User: The target is N-alpha-acetyltransferase 80 from Endopterygota.

Target sequence: MEFENLSVLLLHYYPEYLKQCCDLINEEWPRSETARMMSLQASCDALPTSFIIVDDKKLVIGHCKLTPIPSIPESCFVETVVIKKNLRGKRLGSYLMRYIEDYCKNVLHLKMIHLSTKGQEDFYAKLGYTVCKPVSIYGTYVPNNFIPESHSHKTDNSVPQENTPSTGAPPPPPPPMPKTGLNSNINSNIKSNKTFMYKDLIW

Starting minibinder: MFISEPEYLVRKIRAIRAEARKELSPENLKIFEKIYEIIEVEFLQGPIEDDEELEQLREAAEELEKLYEELLRSQ

A model of the two together, with the target as the first chain:
């Protein structure tokens, strides 16, 4: 009922909204305008894709972005979910998420959606998302050096003990960081401040 | 065609790791991999959303590169 005068648009078809979208996101997560504009200008039909909510006054009031997950081609990653501050608490976030879930299922033919959040876990749980292991939007690993030291077969009987994260098994949490100058937890388990969640779309 | 600075830095960090796996002795590689795994968990699995995170990623890339060069020189 309160959404009759709203449109969800794909940003790359409406470049007149780029600046407003940049300003909206930067209110929540400040970055240089140049870097943010370049990221938004990469929107396209094939992913990454930025979606905006525009009201009847031609104002951008919401955004989210879909990004490929290289290791999980049947899914995508939702990032940069923003609703204008004075319009929060009016179910616009749910509205946007339902729109993009339908888009992922029926336009992109994806089977899953992934995301991460830092403090909105209950919101996404109510939308049907479940906590999962971390995923990377930057790809998993580096190409091999073409000819490994011994040979190219997968089963190396002299397996390099702790440095085989490319063997397909997810590695355990890393050991404490010895001394890098990074301000991170160096004790037992390094924990991300982000919670990763996912939802199946195959219904 | 365009890659963001976070993606550039992640690719750089992973390229340094690939070199380290080729060039470092087993003992030095253990040292390198412990620090690399911390960076992987902290920075390389989700988006980098703001300037504070981006600066931390820049610092991680610099520290890892310095570590690699020190280890390589020591052997």
């Amino acid at each position: 009922m309160e959404f009759e005068n709203l449109s969800v648009l794909l940003l790359h078809y409406y470049p007149e909204y780029l600046k407003q979208c940049c300003d909206l996101i930067n209110e929540e997560w400040p970055r240089s305008e140049t870097a943010r504009m370049m990221s938004l200008q990469a929107s396209c039909d094939a992913l990454p894709t930025s979606f905006i909510i525009v009201d009847d006054k031609k104002l951008v009031i919401g955004h989210c972005k879909l990004t490929p997950i290289p290791s999980i081609p049947e899914s995508c990653f939702v990032e940069t979910v923003v609703i204008k501050k004075n319009l929060r608490g009016k179910r616009l976030g749910s509205y946007l998420m339902r729109y993009i879930e339908d888009y992922c299922k029926n336009v992109l033919h994806l089977k899953m959606i992934h995301l991460s959040t830092k403090g909105q876990e209950d919101f996404y749980a109510k939308l049907g998302y479940t906590v999962c292991k971390p995923v990377s939007i930057y790809g998993t690993y580096v190409p091999n050096n073409f000819i490994p030291e011994s040979h190219s077969h997968k089963t190396d009987n002299s397996v390099p003990q702790e440095n085989t994260p490319s063997t397909g098994a997810p590695p355990p949490p890393p050991p404490p960081m010895p001394k890098t100058g990074l301000n991170s937890n160096i004790n037992s388990n390094i924990k991300s401040n982000k919670t990763f969640m996912y939802k199946d779309l195959i219904w | 065609m365009f890659i963001s600075e976070p993606e550039y830095l992640v690719r750089k960090i992973r390229a340094i790791r690939a070199e380290a796996r080729k060039e470092l002795s087993p003992e030095n590689l253990k040292i390198f991999e412990k620090i690399y795994e911390i960076i992987e968990v902290e920075f390389l699995q989700g988006p980098i959303e703001d300037d504070e995170e981006l600066e931390q990623l820049r610092e991680a890339a610099e520290e890892l590169e310095k570590l690699y060069e020190e280890l390589l020189r020591s052997q």

Expert: All structures and binding outcomes here are computed predictions, with no measurements behind them.

User: What does E49D do in the binder's loop?

Expert: Predicted affinity is essentially unchanged. The shorter Asp49 keeps its contact with the target's Trp29 and its backbone hydrogen bond to Arg36. It loses hydrogen bonding to Thr80, but trades an unfavorable approach to acidic Glu79 for a salt bridge with Lys194. These effects may cancel, and the starting design remains the baseline.

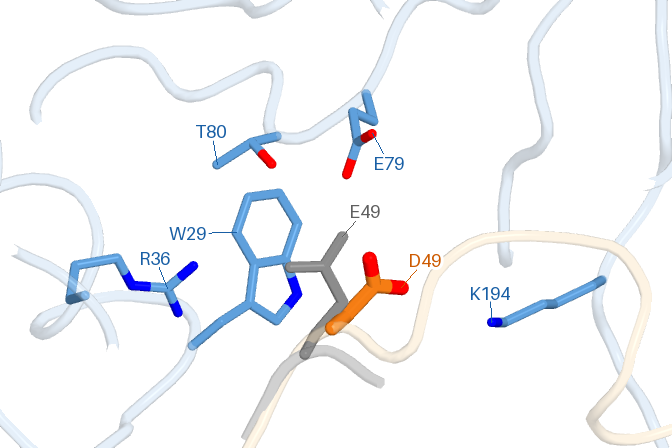
E49D near target Trp29, Glu79 and Lys194, with the old side chain gray, the new one orange and target residues blue. Here and below, any dashes link polar atoms that lie close in one sampled model; only those that persist from model to model count as bonds in the text.

User: And R14Y, in the first helix?

Expert: The mutant ranks about level with the baseline. Arg14 hydrogen-bonds to the backbone of target Tyr138 and Gly139. Tyrosine keeps only the Gly139 bond but also rests against that residue, which may compensate.

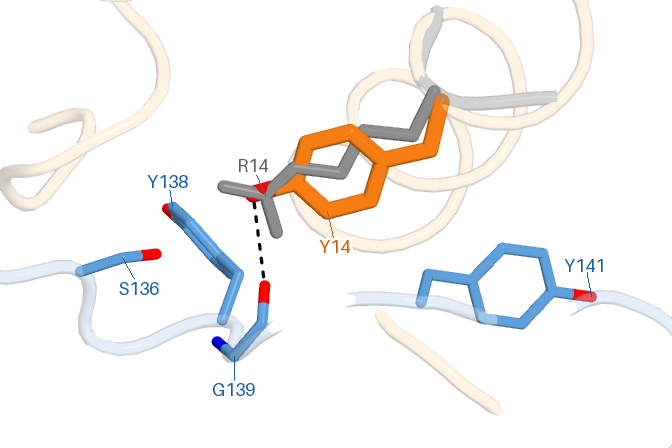
R14Y near target Tyr138 and Gly139, with the old binder overlaid on the new pose.

User: What about E7M, earlier in that helix?

Expert: It is predicted to be tolerated, without gain. Glutamate and methionine both lie against the target's Tyr138, suggesting that this contact needs no charge.

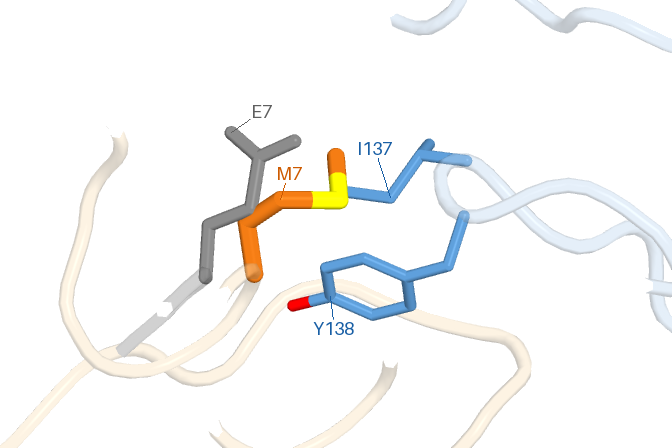
E7M beside target Ile137 and Tyr138.

User: How do V41I in the second helix and P47A in the loop fare together?

Expert: The calculation disfavors them and cannot place the mutant reliably. Val41 has no consistent target contact, whereas Pro47 sits against target Phe77 and Glu79 and hydrogen-bonds through its backbone to Lys194. Losing proline's rigid ring could loosen the loop, though the two substitutions cannot be separated.

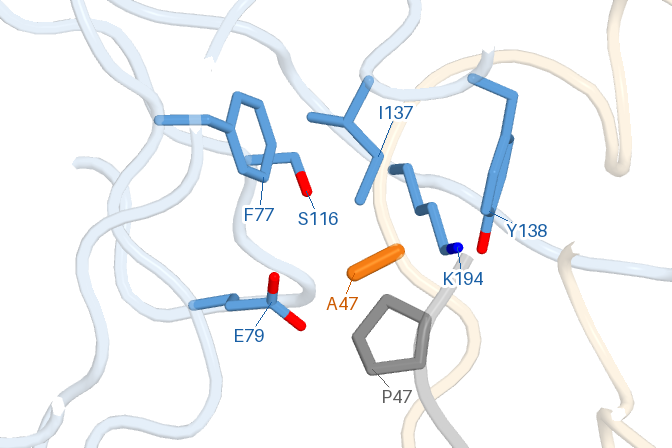
P47A near target Phe77, Glu79 and Lys194.

User: What if E42F in the second helix joins G46Y and I48M in the loop?

Expert: This mutant is far less likely to bind, by the model, and its position is uncertain. In the baseline, Glu42 touches target Ile190, Ile48 makes a backbone hydrogen bond to Tyr138, and Gly46 grazes Val135, Tyr138, Lys194 and Phe196. Tyrosine may be too big for that space, but any of the three could be responsible.

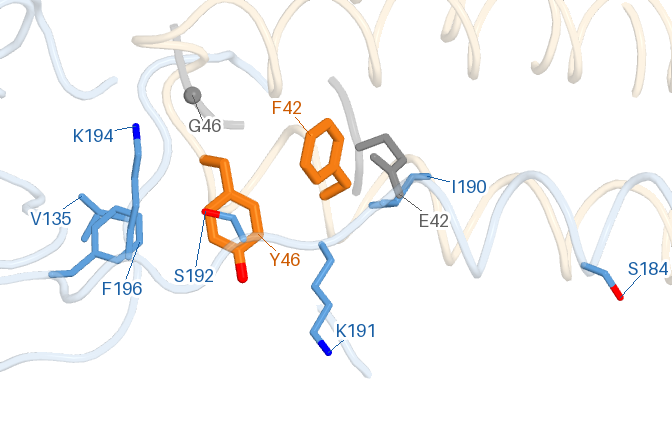
G46Y and E42F near target Val135, Ile190, Lys194 and Phe196.

User: How about L44F in the loop with E63D in the third helix?

Expert: The pair ranks worse and yields no dependable binding geometry. Leu44 hydrogen-bonds to target Ser136 through its backbone, while Glu63 has no persistent partner. An aromatic ring might disturb the loop, and aspartate suits helices less well than glutamate, so the cause stays open.

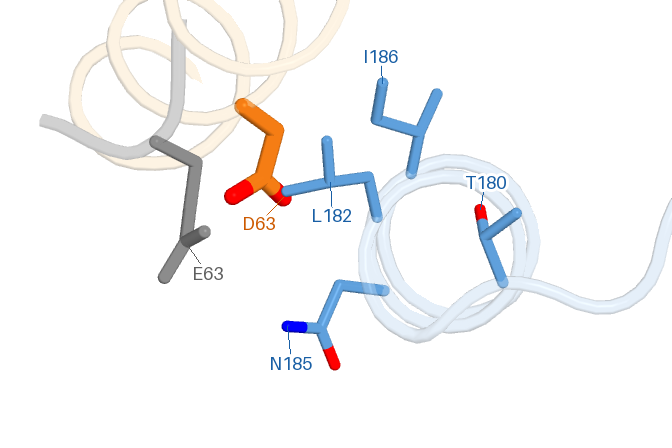
E63D near target Leu182 and Ile186.

User: And R17L in the first helix, with I39M and E42W in the second?

Expert: Predicted affinity falls, and the model cannot settle on a placement. Of the original residues, only Glu42 consistently touches the target, at Ile190. Both mutants with an aromatic residue here fare poorly, though each carries other substitutions.

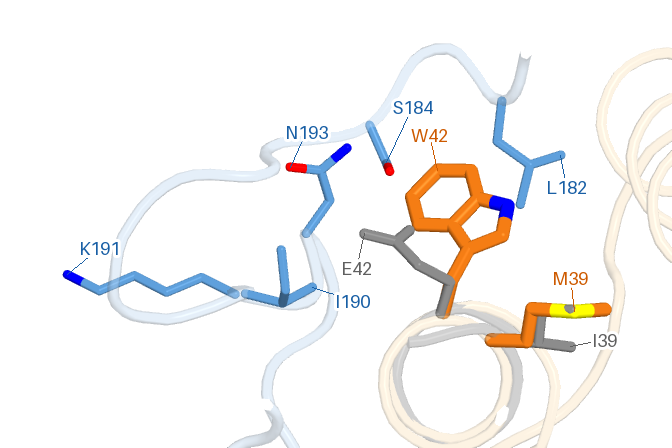
E42W and I39M near target Leu182 and Ile190, with the mutant overlaid on the earlier design's pose.

User: What happens with I35V and E37L in the second helix, plus L44A?

Expert: The calculation is indifferent, so the baseline stands. Val35 gains a hydrophobic contact with target Leu182, while position 37 swaps a glancing touch on Pro171 and Pro172 for one on Gln161. Ala44 retains the backbone bond to Ser136, suggesting that leucine's side chain is dispensable.

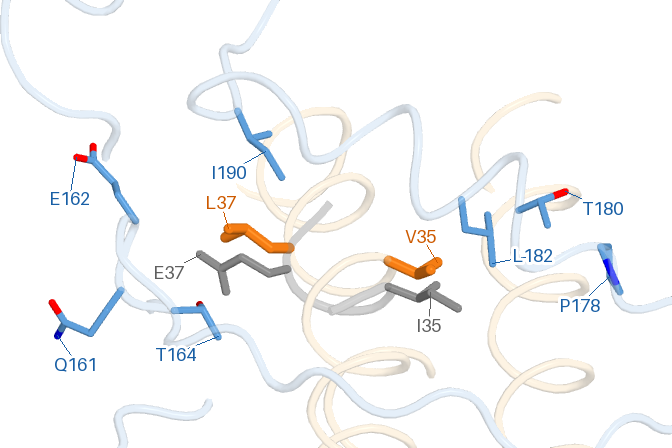
E37L and I35V near target Gln161 and Leu182.

User: What does G46A do in the loop?

Expert: Predicted affinity rises sharply, and this mutant becomes the baseline. Where glycine only skims the target, alanine nestles against Phe196. Its methyl group probably fills a small gap beside the aromatic ring and may also steady the loop. The gain comes even though the binder shifts, parting its Glu7 from target Tyr138 and its Glu42 from Ile190.

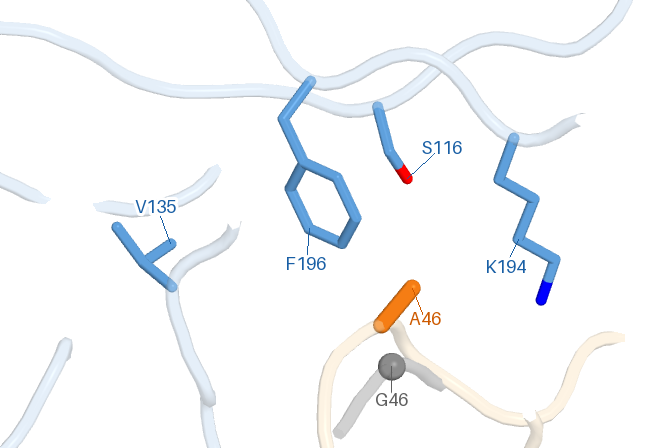
G46A beside target Val135, Lys194 and Phe196.

User: How do V10N, F43M and L71N, one in each helix, compare with that?

Expert: They rank worse. Asn10 touches target Tyr138 as valine does, Met43 trades a faint Tyr138 contact for packing against Ile190, and position 71 has no stable partner either way. The contacts do not explain the decline. Replacing hydrophobic residues with asparagine, a poor helix former, may weaken the binder's fold.

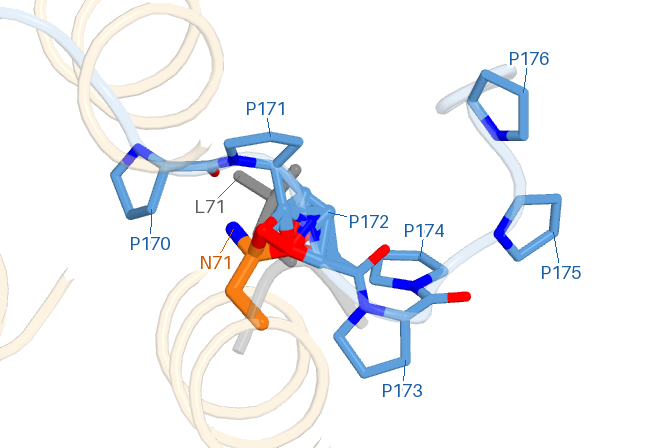
L71N near the target's prolines from Pro170 to Pro176.

User: And the loop substitutions L44G and E49K?

Expert: The calculation favors the pair, and both carry forward. Gly44 keeps the backbone bond to target Ser136, and Lys49 keeps the Trp29 and Arg36 contacts. As the binder shifts, its Asp51 gains a salt bridge to target Arg31 and a hydrogen bond to Ser32's backbone, while Pro47 loses its bond to Lys194. Glycine's flexibility or a positive charge near target Glu79 could help, but neither is tested alone.

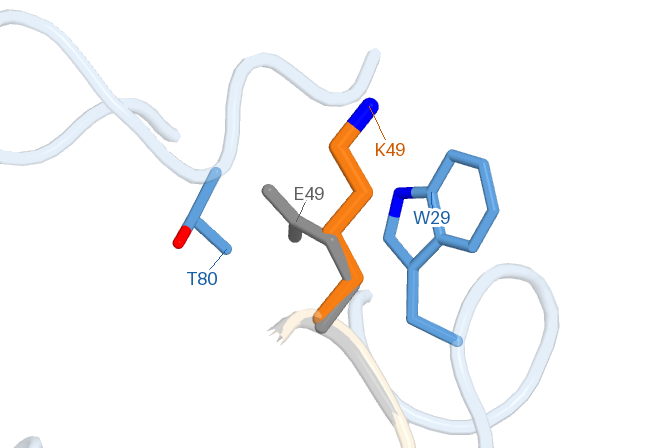
E49K near target Trp29 and Thr80.

User: What about I38K in the second helix, Q45T in the loop and E65Q in the third helix?

Expert: Together they are predicted to be advantageous and form the new baseline. Thr45 preserves glutamine's contacts with target Pro134 and Phe196 and the backbone pairing with Ile137, while exchanging Ser136 for Val135. Lys38 largely gives up isoleucine's hold on Ile190, and position 65 still has no steady partner.

Elsewhere, binder Ala46 reaches target Phe77 and Ile48 reaches Arg31, although Glu37 and Glu40 leave Tyr141. Branched threonine may suit the extended backbone pairing, but the credit belongs to the set.

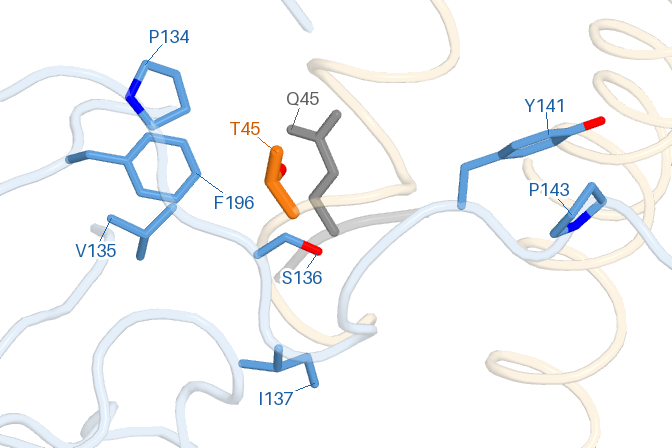
Q45T beside target Pro134, Val135, Ile137 and Phe196.

User: How do Y8F, F43Y and E63A, spread over the three helices, fare?

Expert: The ranking hardly moves, so they are not kept. Position 8 has no regular target contact, and either ring at 43 only brushes target Tyr138. Ala63 loses glutamate's contact with Leu182 and just grazes Asn183, suggesting that these sites are peripheral.

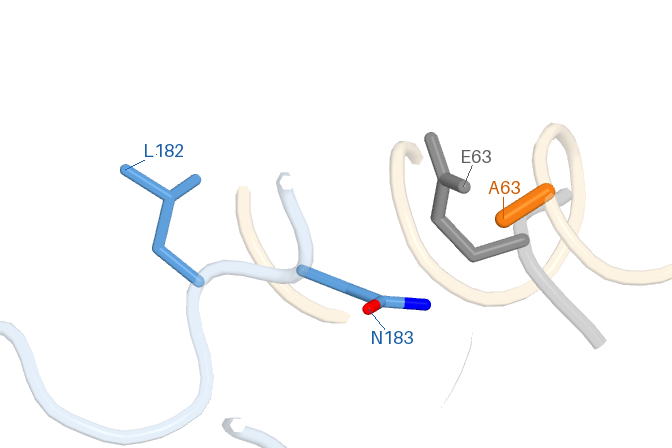
E63A near target Leu182 and Asn183.

User: And E63R by itself?

Expert: It too is predicted to be tolerated, with no benefit. Arginine loses the contact with target Leu182 and finds no lasting replacement, so neither that contact nor the negative charge seems important.

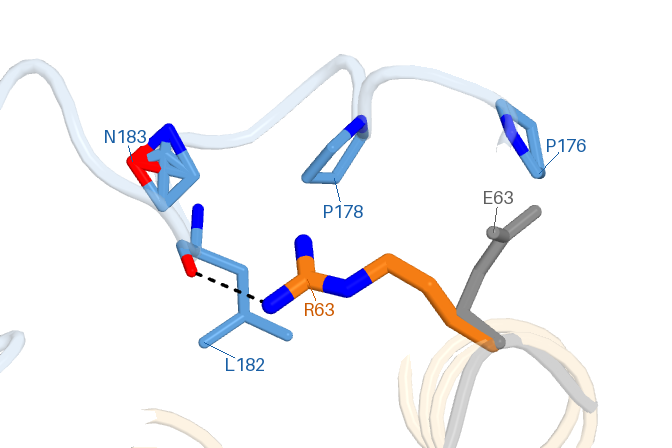
E63R near target Leu182 and Asn183, with the old binder overlaid on the new pose.

User: What does G44F do in the loop?

Expert: The calculation strongly disfavors it. Phe44 gives up glycine's bond to target Ser136 and takes over the backbone pairing with Ile137 from binder Thr45. Binder Ala46 also loses target Phe196, and Ile48 loses Arg31. The ring appears to push the loop out of register, consistent with the poor showing of the earlier mutant containing L44F.

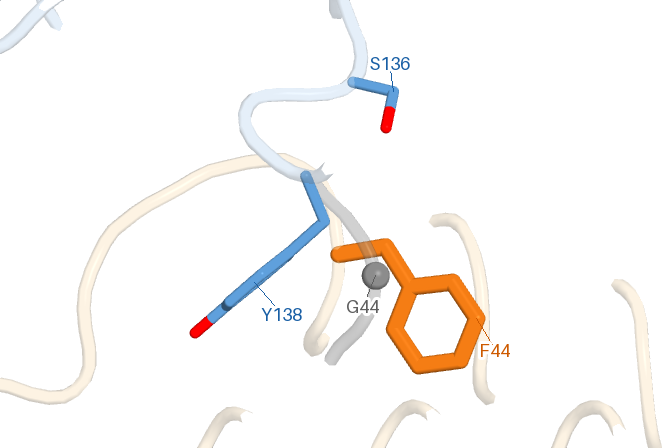
G44F beside target Ser136 and Tyr138.

User: And E19K in the first helix, with T45M and A46G in the loop?

Expert: This mutant is less likely to bind, by the model, and is set aside. Position 19 has no steady target contact, and Met45 keeps threonine's contacts while adding target Ser136 and Tyr141. Gly46 gains a backbone bond to Tyr138 but loses Phe77 and Phe196. Given the result for G46A alone, the missing methyl group is the likeliest cause.

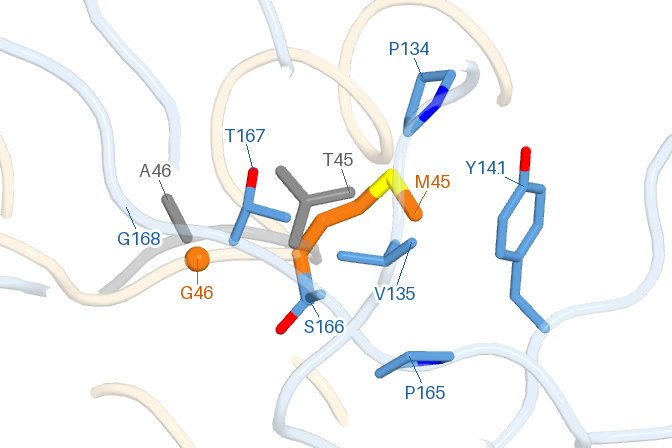
T45M and A46G near target Pro134, Val135 and Tyr141, with the old binder overlaid on the new pose.

User: Which design is best overall?

Expert: The one carrying I38K, L44G, Q45T, G46A, E49K and E65Q. It ranks far better than the start, and its interface is predicted with confidence.

Final sequence: MFISEPEYLVRKIRAIRAEARKELSPENLKIFEKIYEKIEVEFGTAPIKDDEELEQLREAAEELQKLYEELLRSQ

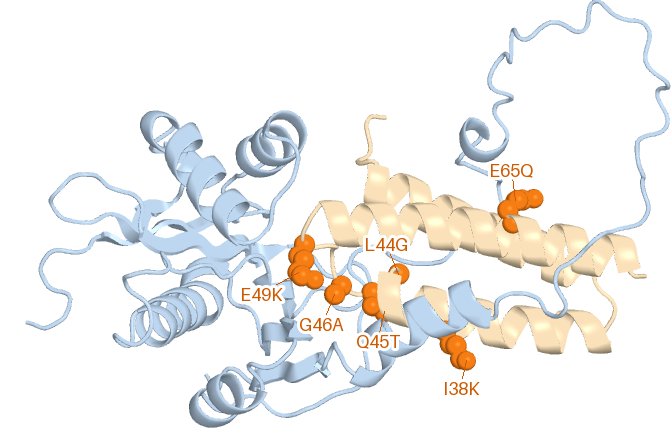
The final complex, with the target pale blue, the binder pale orange and side chains that differ from the start as orange spheres.

User: What does this target want from a binder?

Expert: The predictions favor a closely fitting loop, with the clearest evidence for a small alanine at 46 against target Phe77 and Phe196. Binder Gly44 and Thr45 supply backbone bonds to target Ser136 and Ile137, and Pro47 rests on Phe77, Glu79 and Ile137. Position 49 lies against target Trp29 and accepts either charge, with lysine in the best design.

Just beyond the loop, acidic Asp51 and Glu53 pair with target Arg31 and Lys194, though neither is varied. In the first helix, binder Glu7 and Val10 meet target Tyr138, and Arg14 offers hydrogen bonds to Ser136 and Gly139. Methionine at 7 and tyrosine at 14 also appear acceptable.

The calculations argue most clearly against phenylalanine at 44 and glycine at 46. More tentatively, since these come only in combinations, they discourage aromatic residues at 42 or 46, removing Pro47, and putting asparagine in place of hydrophobic helix residues.